The target is the sulfur carrier protein ThiS from Rhodanobacteraceae: MLITLNGDARECASGTSVSALLDAAGYAGKRVAVEVNLEIVPRSAHATHLLAEGDRVEIVHAIGGG

Our starting binder is a helical miniprotein of 84 residues: DNIANRYIDRFERGKFGPHSTEALIRLFLRIARFILAQLADDDDSDDREDDRIAHLANYFKDQVRGGRPVEEVIRELRRVVDQQ

Backbone model:
């Protein structure tokens, strides 16, 4: 399954959740905002929102210490 | 927040009009992503606040997709941003 993450093509397993993508991309434990296909996925939904073929994902994280 | 208001100002100066629905949606989501990222950097923020902002951004997206006049949606967005 191919998605776009912050403008870069990325392959992931079918049925990958937003939470799983964050873990694999190195955002584990970080507080981030996630947008999928022009819709913000609430933090409480990260574990249950499944990505689909061709999804455009944007991850925005804060600078630490702020 | 001044940053969010700057994004809104640039959009309005462009006079995109009602047929620029996708551009307005991207603006709302960009502002919401920025605000959520700032709150997520705060150690005392909670998930309800983050979820509320996400739902609000999606709400404005749905208002525009539903045909609500762009200027009314922008005015409401500014009021919400100023209350943050």
């Amino acid at each position: 399954m191919l998605i776009t993450l912050n403008g870069d093509a990325r392959e992931c397993a079918s049925g990958t959740s937003v939470s799983a993508l964050l873990d694999a991309a190195g955002y584990a434990g970080k507080r981030v905002a996630v947008e999928v296909n022009l819709e913000i996925v609430p933090r409480s939904a990260h574990a249950t929102h499944l990505l689909a073929e061709g999804d455009r994902v944007e991850i925005v994280h804060a600078i630490g210490g702020g | 927040d001044n940053i969010a208001n700057r994004y809104i100002d640039r959009f309005e100066r462009g006079k995109f009009g009602p047929h620029s629905t996708e551009a307005l949606i991207r603006l709302f989501l960009r502002i919401a992503r920025f605000i959520l990222a700032q709150l997520a950097d705060d150690d005392d923020s909670d998930d309800r606040e983050d979820d509320r902002i996400a739902h609000l951004a999606n709400y404005f997206k749905d208002q525009v997709r539903g045909g609500r006049p762009v200027e009314e949606v922008i005015r409401e967005l500014r009021r919400v941003v100023d209350q943050q």

The target site combines strand residues A33, V34, E35, E58 and V60, loop residues R31, V32, L38 through P42, A62 and G64, and helical R43 and S44. The structures and binding effects we discuss are a model's presumably reasonable guesses, and none has been measured.

Each mutant is built on, and compared with, the best design so far, the incumbent. We begin with a binder that the model cannot place reliably on the target.

## Mutant 1

L29N+L36W+A57I changes the binder's second and third helices, where we have no known contacts to lose. Predicted affinity falls. The mutant has no reliable placement either, so contacts cannot tell us why.

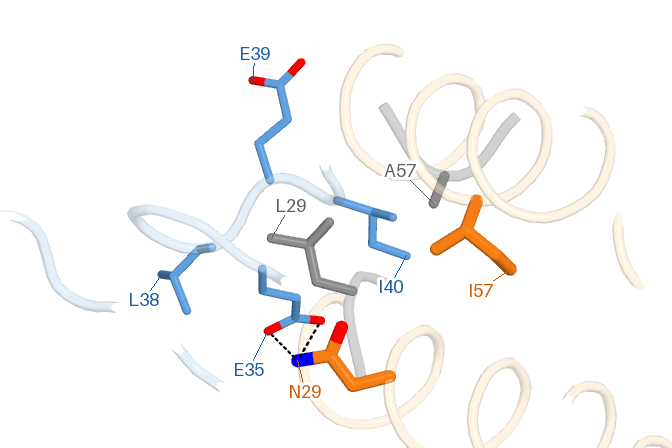
L29N and A57I near target E35, L38, E39 and I40, with old side chains gray, new ones orange and target residues blue. Dashes in these pictures mark polar contacts in a single prediction; the description keeps to bonds found in a majority of the models.

## Mutant 2

R26Q+A32V+D42A removes two charges and enlarges an alanine, none with an established partner. The combination is expected to hurt. With the docking still uncertain, the cause stays open.

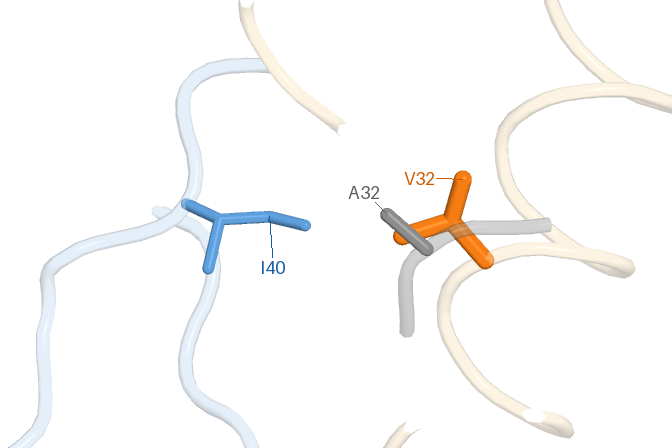
A32V beside target I40.

## Mutant 3

L29S+D41G+A57G shrinks three helical residues whose contacts are unknown. Predicted affinity stays about level. Glycine usually weakens a helix, but we have no defined interface in which to see a cost.

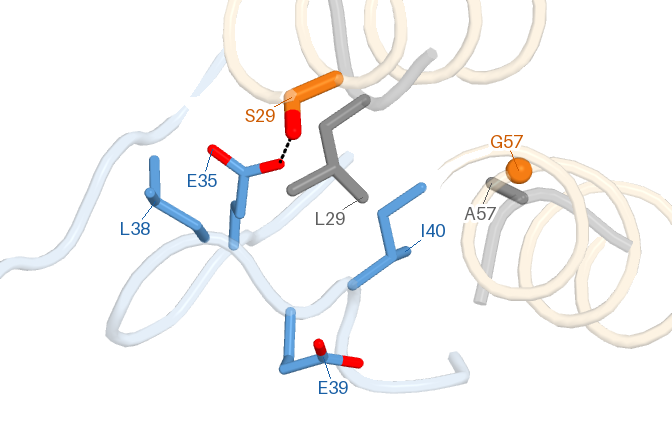
L29S and A57G with target E35 and L38 through I40.

## Mutant 4

A40S+D43S+D47E+D51S works around the loop between the second and third helices, again without known partners. Binding is predicted to weaken. No convincing complex emerges to explain it.

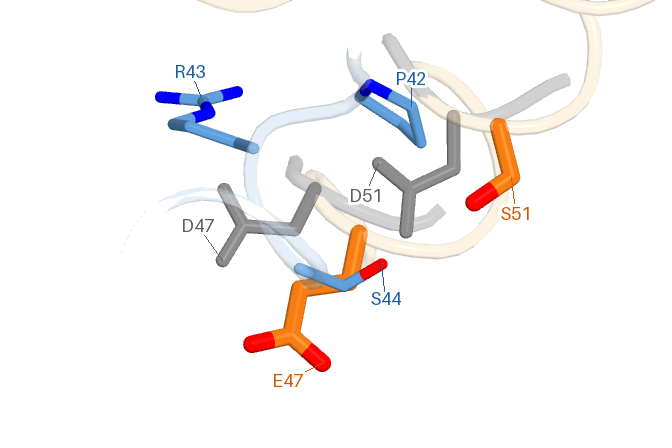
D51S and D47E near target P42, R43 and S44.

## Mutant 5

R33L+D41M+D42T trades three charged residues, with no assigned contacts, for neutral ones. We expect essentially no effect on binding. This added hydrophobic surface is not enough to settle the binder anywhere.

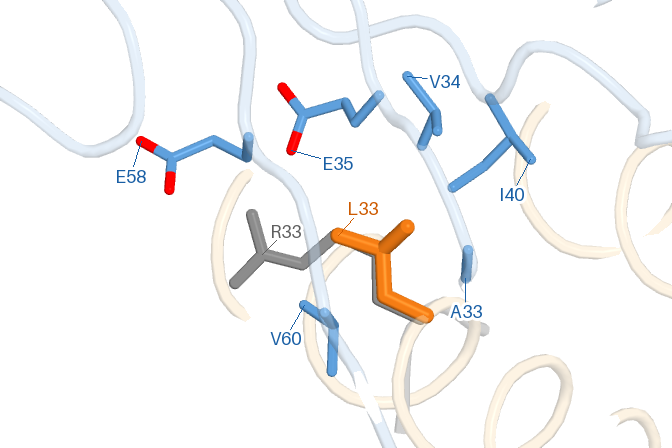
R33L facing target A33, V34, E35 and V60.

## Mutant 6

L29Q+L39M+K61R swaps two leucines and a lysine, their partners also undefined. Predicted affinity drops. The placement remains unresolved, as does the reason, and we keep the starting design.

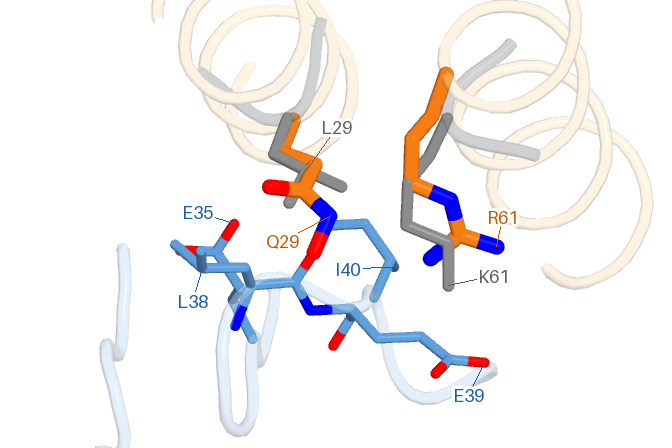
L29Q and K61R near target E35, L38 and E39.

## Mutant 7

L29V+R33L+Q38E+D50Y alters three residues in the second helix and one in the third, all without known contacts. Predicted affinity rises sharply, and all four mutations enter the new incumbent.

Now we have an interface. Binder L33 lies across target A33, V34, E35 and V60, while V29 meets target E35 and L38. Binder Y50 rests against target P42 and R43, and E38 grazes target A62.

Replacing charges with leucine and tyrosine plausibly makes this largely nonpolar face easier to bury. But R33L also appears in mutant 5 without a gain, so its companions seem to matter.

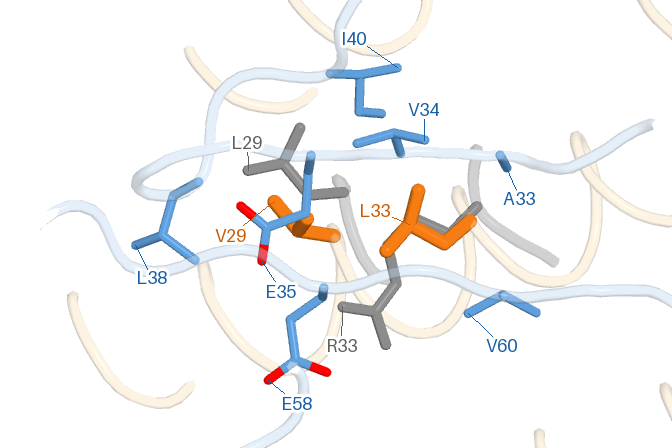
R33L and L29V with target A33, V34, E35, L38 and V60.

## Mutant 8

Consider L33Y+D47S+A54Y+K61N. Binder L33 covers the target's strands, D47 forms a salt bridge with target R43, and A54 brushes target I40 and P42. Binder K61 pairs with target E39 and hydrogen-bonds to the backbone of target L38.

This set is expected to hurt badly. The defined docking disappears, perhaps because the tyrosines crowd the interface while the lysine's polar links are lost.

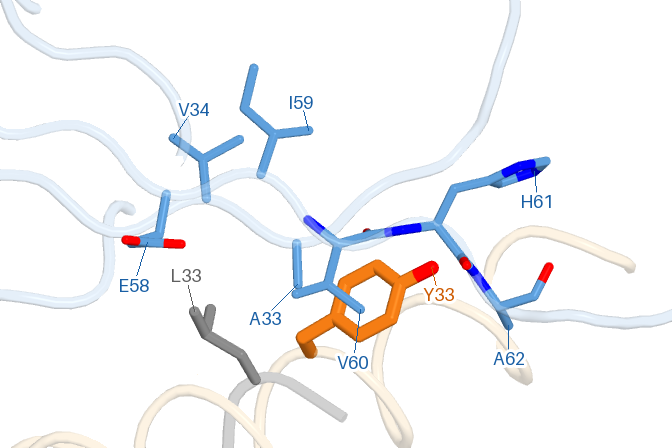
L33Y laid onto the incumbent's pose, near target A33, V34, V60 and A62.

## Mutant 9

R26F+A37M+Y50W replaces residues lying, respectively, against target L38, against V60 and A62, and against P42 and R43. Predicted affinity plunges. The model can no longer place the binder, and the bulkier residues at 37 and 50 may simply lack room.

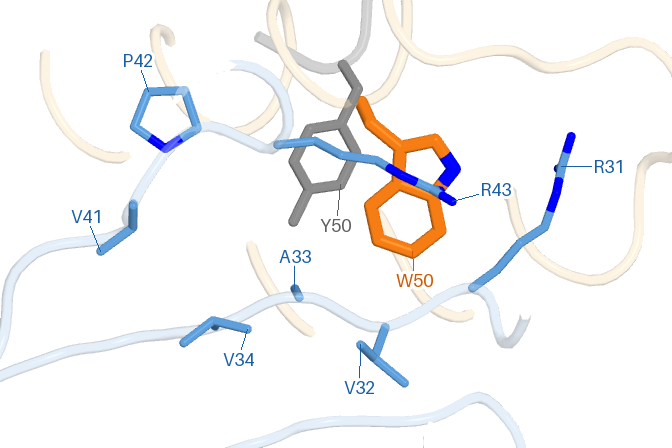
Y50W near target A33, P42 and R43.

## Mutant 10

In R30I+D41L+D46E+D47E, we change the salt-bridge partners of target E58 and R43, binder R30 and D47. Binder D41 touches target A62, and D46 has no steady partner.

The predicted loss is large. No dependable arrangement survives; removing the charge pair with target E58 could contribute, as could leucine's bulk beside the target's tail.

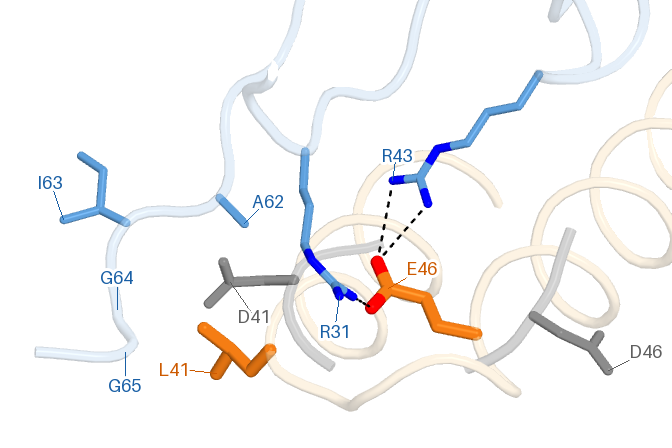
D41L and D46E near target R31, R43, A62 and G64.

## Mutant 11

Next is R26M+V29A+L36N+N58Q. Binder R26 and V29 both lean on target L38, and L36 on target I40. Binder N58 hydrogen-bonds to target E39 and the backbone of I40.

Binding is expected to suffer greatly. The docking becomes uncertain, plausibly because nonpolar cover shrinks and the longer glutamine misses the asparagine's hydrogen bonds.

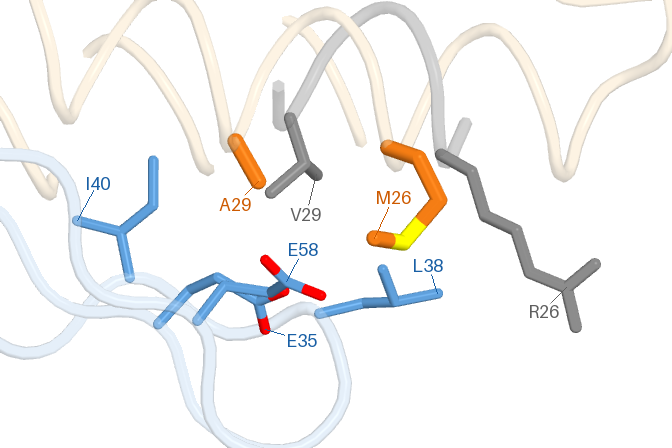
R26M and V29A laid onto the incumbent's pose, near target E35 and L38.

## Mutant 12

I31A+Y50F+A54V+H55D removes the hydroxyl from Y50, which sits on target P42 and R43. Binder A54 and H55 skim target P42, while I31 makes no steady target contact.

Down goes predicted affinity, by a wide margin. Without a trustworthy complex, we cannot separate the missing hydroxyl from crowding at 54 or a weakened fold.

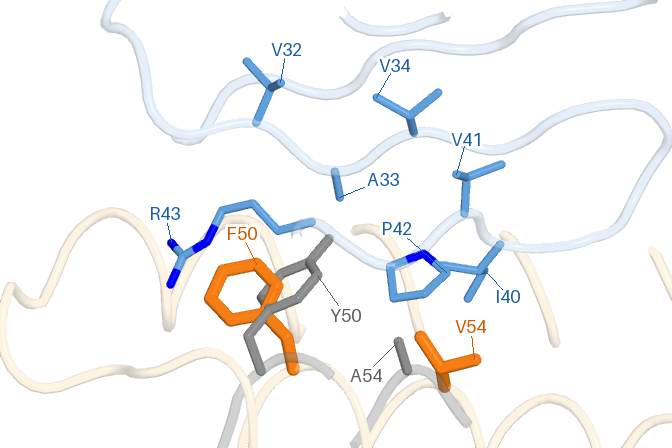
Y50F and A54V with target I40, P42 and R43.

## Mutant 13

D41A+D46T+D47V removes three acids. Binder D41 touches target A62, D46 has no regular partner, and D47 holds its salt bridge with target R43. The combination is expected to help, and it becomes the incumbent.

Binder V47 now sits against target R43 and S44, T46 grazes target R43, and A41 lightly meets target R31, A62 and G64. Binder L33 also reaches target E58, though A37 loses target A62.

So that salt bridge is dispensable here. Thinning a very acidic stretch may reduce repulsion within the binder and the cost of shedding water, though no single mutation can take the credit.

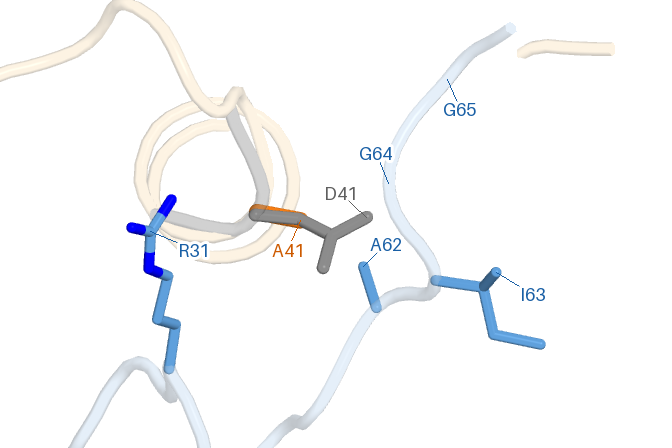
D41A near target R31, A62 and G64.

## Mutant 14

With T21R+A54V+R79A, only A54 starts in contact with the target, lightly, at I40 and P42. Predicted affinity falls steeply.

Binder V54 presses on target I40, but elsewhere L33 loses target E58, V47 loses target S44, and Y50 loses target A33. Valine may wedge the surfaces apart, which would also fit mutant 12, although the other two mutations could act through the fold.

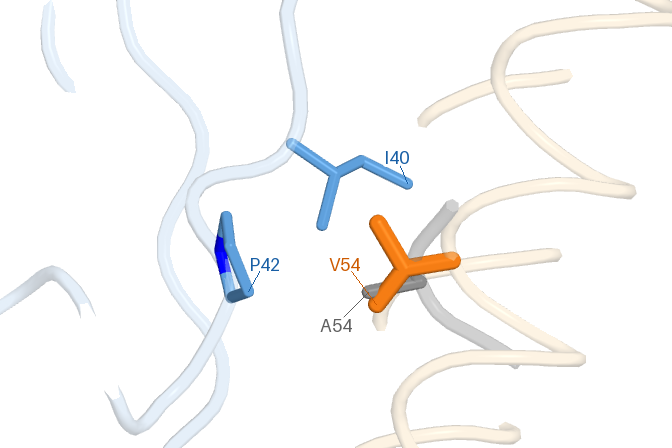
A54V beside target I40 and P42.

## Mutant 15

Take F34Y+A40D+D43E. Binder F34 lies against target V60, A40 touches target R31, and D43 forms a salt bridge with that same arginine. These mutations are expected to hurt.

Binder Y34 keeps target V60, and D40 gains a salt bridge with target R43. However, E43 has no steady partner, D42 loses its backbone hydrogen bond to target R31, and L33 loses target E58. The new charge pair apparently cannot repay the lost hold on target R31.

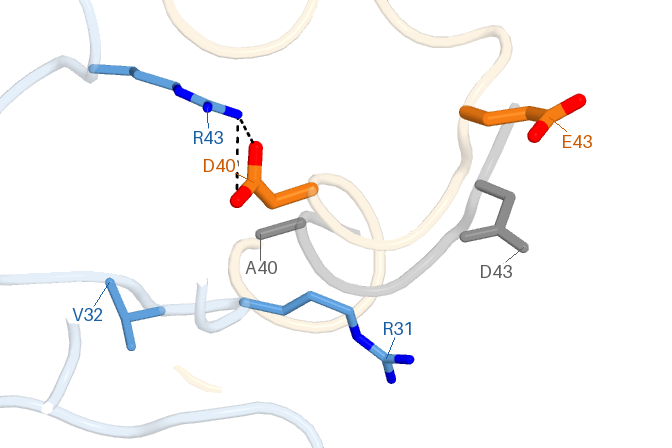
A40D and D43E with target R31, V32 and R43.

## Mutant 16

In T21K+L36A+D43P+Y50F, only T21 lacks a steady partner. Binder L36 covers target I40, D43 pairs with target R31, and Y50 contacts target A33, P42 and R43.

We see a steep decline in predicted affinity. The binder has no clear position, perhaps because packing and a salt bridge go together. Y50F recurs from mutant 12, but again in company.

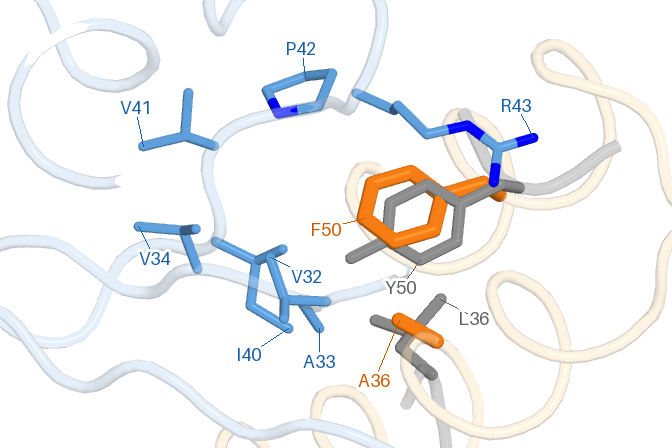
Y50F and L36A near target A33, I40, P42 and R43.

## Mutant 17

I25M+L33K+E38F+D51F changes light contacts, I25 with target L38 and E38 with target A62, and more extensive ones. Binder L33 spans the target's strands, while D51 touches target P42 and hydrogen-bonds to the backbone of target R43 and S44, and to the serine's side chain.

The set is expected to hurt severely. The model finds no firm docking; lysine would put a charge on a largely nonpolar patch, and phenylalanine cannot supply the aspartate's hydrogen bonds.

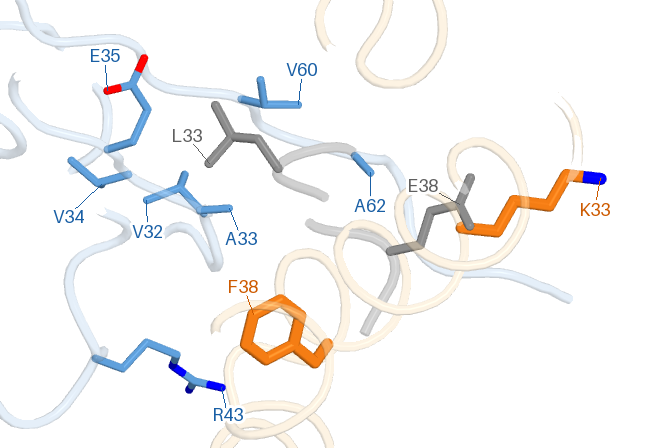
L33K and E38F laid onto the incumbent's pose, near target A33, V34, V60 and A62.

## Mutant 18

L36M+A41W+D42Y+D51I again replaces D51, the partner of target R43 and S44. Binder L36 rests on target I40, A41 skims target R31, A62 and G64, and the backbone of D42 bonds to target R31.

Predicted affinity ends up far lower. No reliable complex remains. Isoleucine cannot accept hydrogen bonds at the target's helix, and tryptophan may not fit at 41.

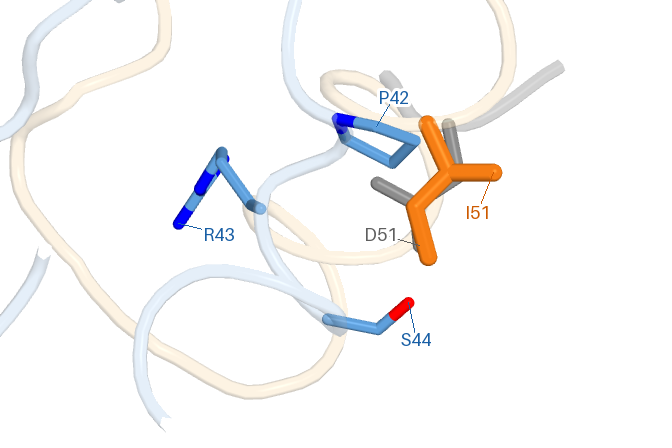
D51I laid onto the incumbent's pose, near target P42, R43 and S44.

## What the target wants

The best design is mutant 13, carrying L29V+R33L+Q38E+D41A+D46T+D47V+D50Y. It has a confidently modelled interface and far higher predicted affinity than the start: DNIANRYIDRFERGKFGPHSTEALIRLFVRIALFILAELAADDDSTVREYDRIAHLANYFKDQVRGGRPVEEVIRELRRVVDQQ

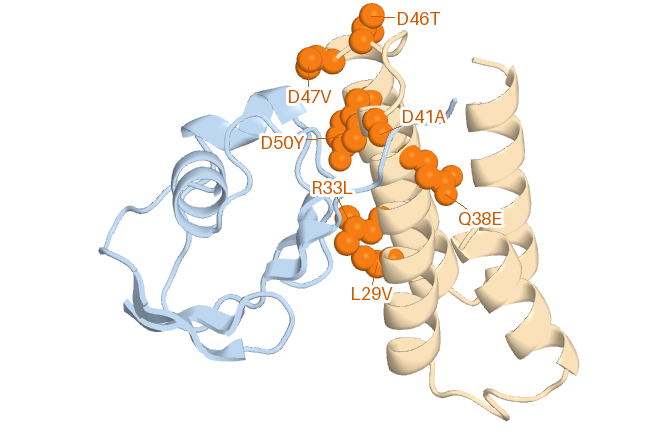
The whole final complex, target pale blue and binder pale orange, with side chains that differ from the start as orange spheres.

Our mutations come in groups, so preferences at single positions are inferences. The predictions favor a nonpolar face on the binder's second helix: V29 against target L38, L33, F34 and A37 around target V60, and L36 on target I40. On the third helix, they favor tyrosine at 50, over target A33, P42 and R43, with valine at 47 beside it.

Around that center, they favor keeping precisely placed polar groups: binder D43 and the backbone of D42 for target R31, D51 for target R43 and S44, and N58 and K61 for the target's L38 to I40 loop.

They disfavor combinations that enlarge the alanines at binder positions 37, 41 and 54, put charge or an aromatic ring at 33, replace Y50, or trade D51's hydrogen bonds for hydrophobic bulk.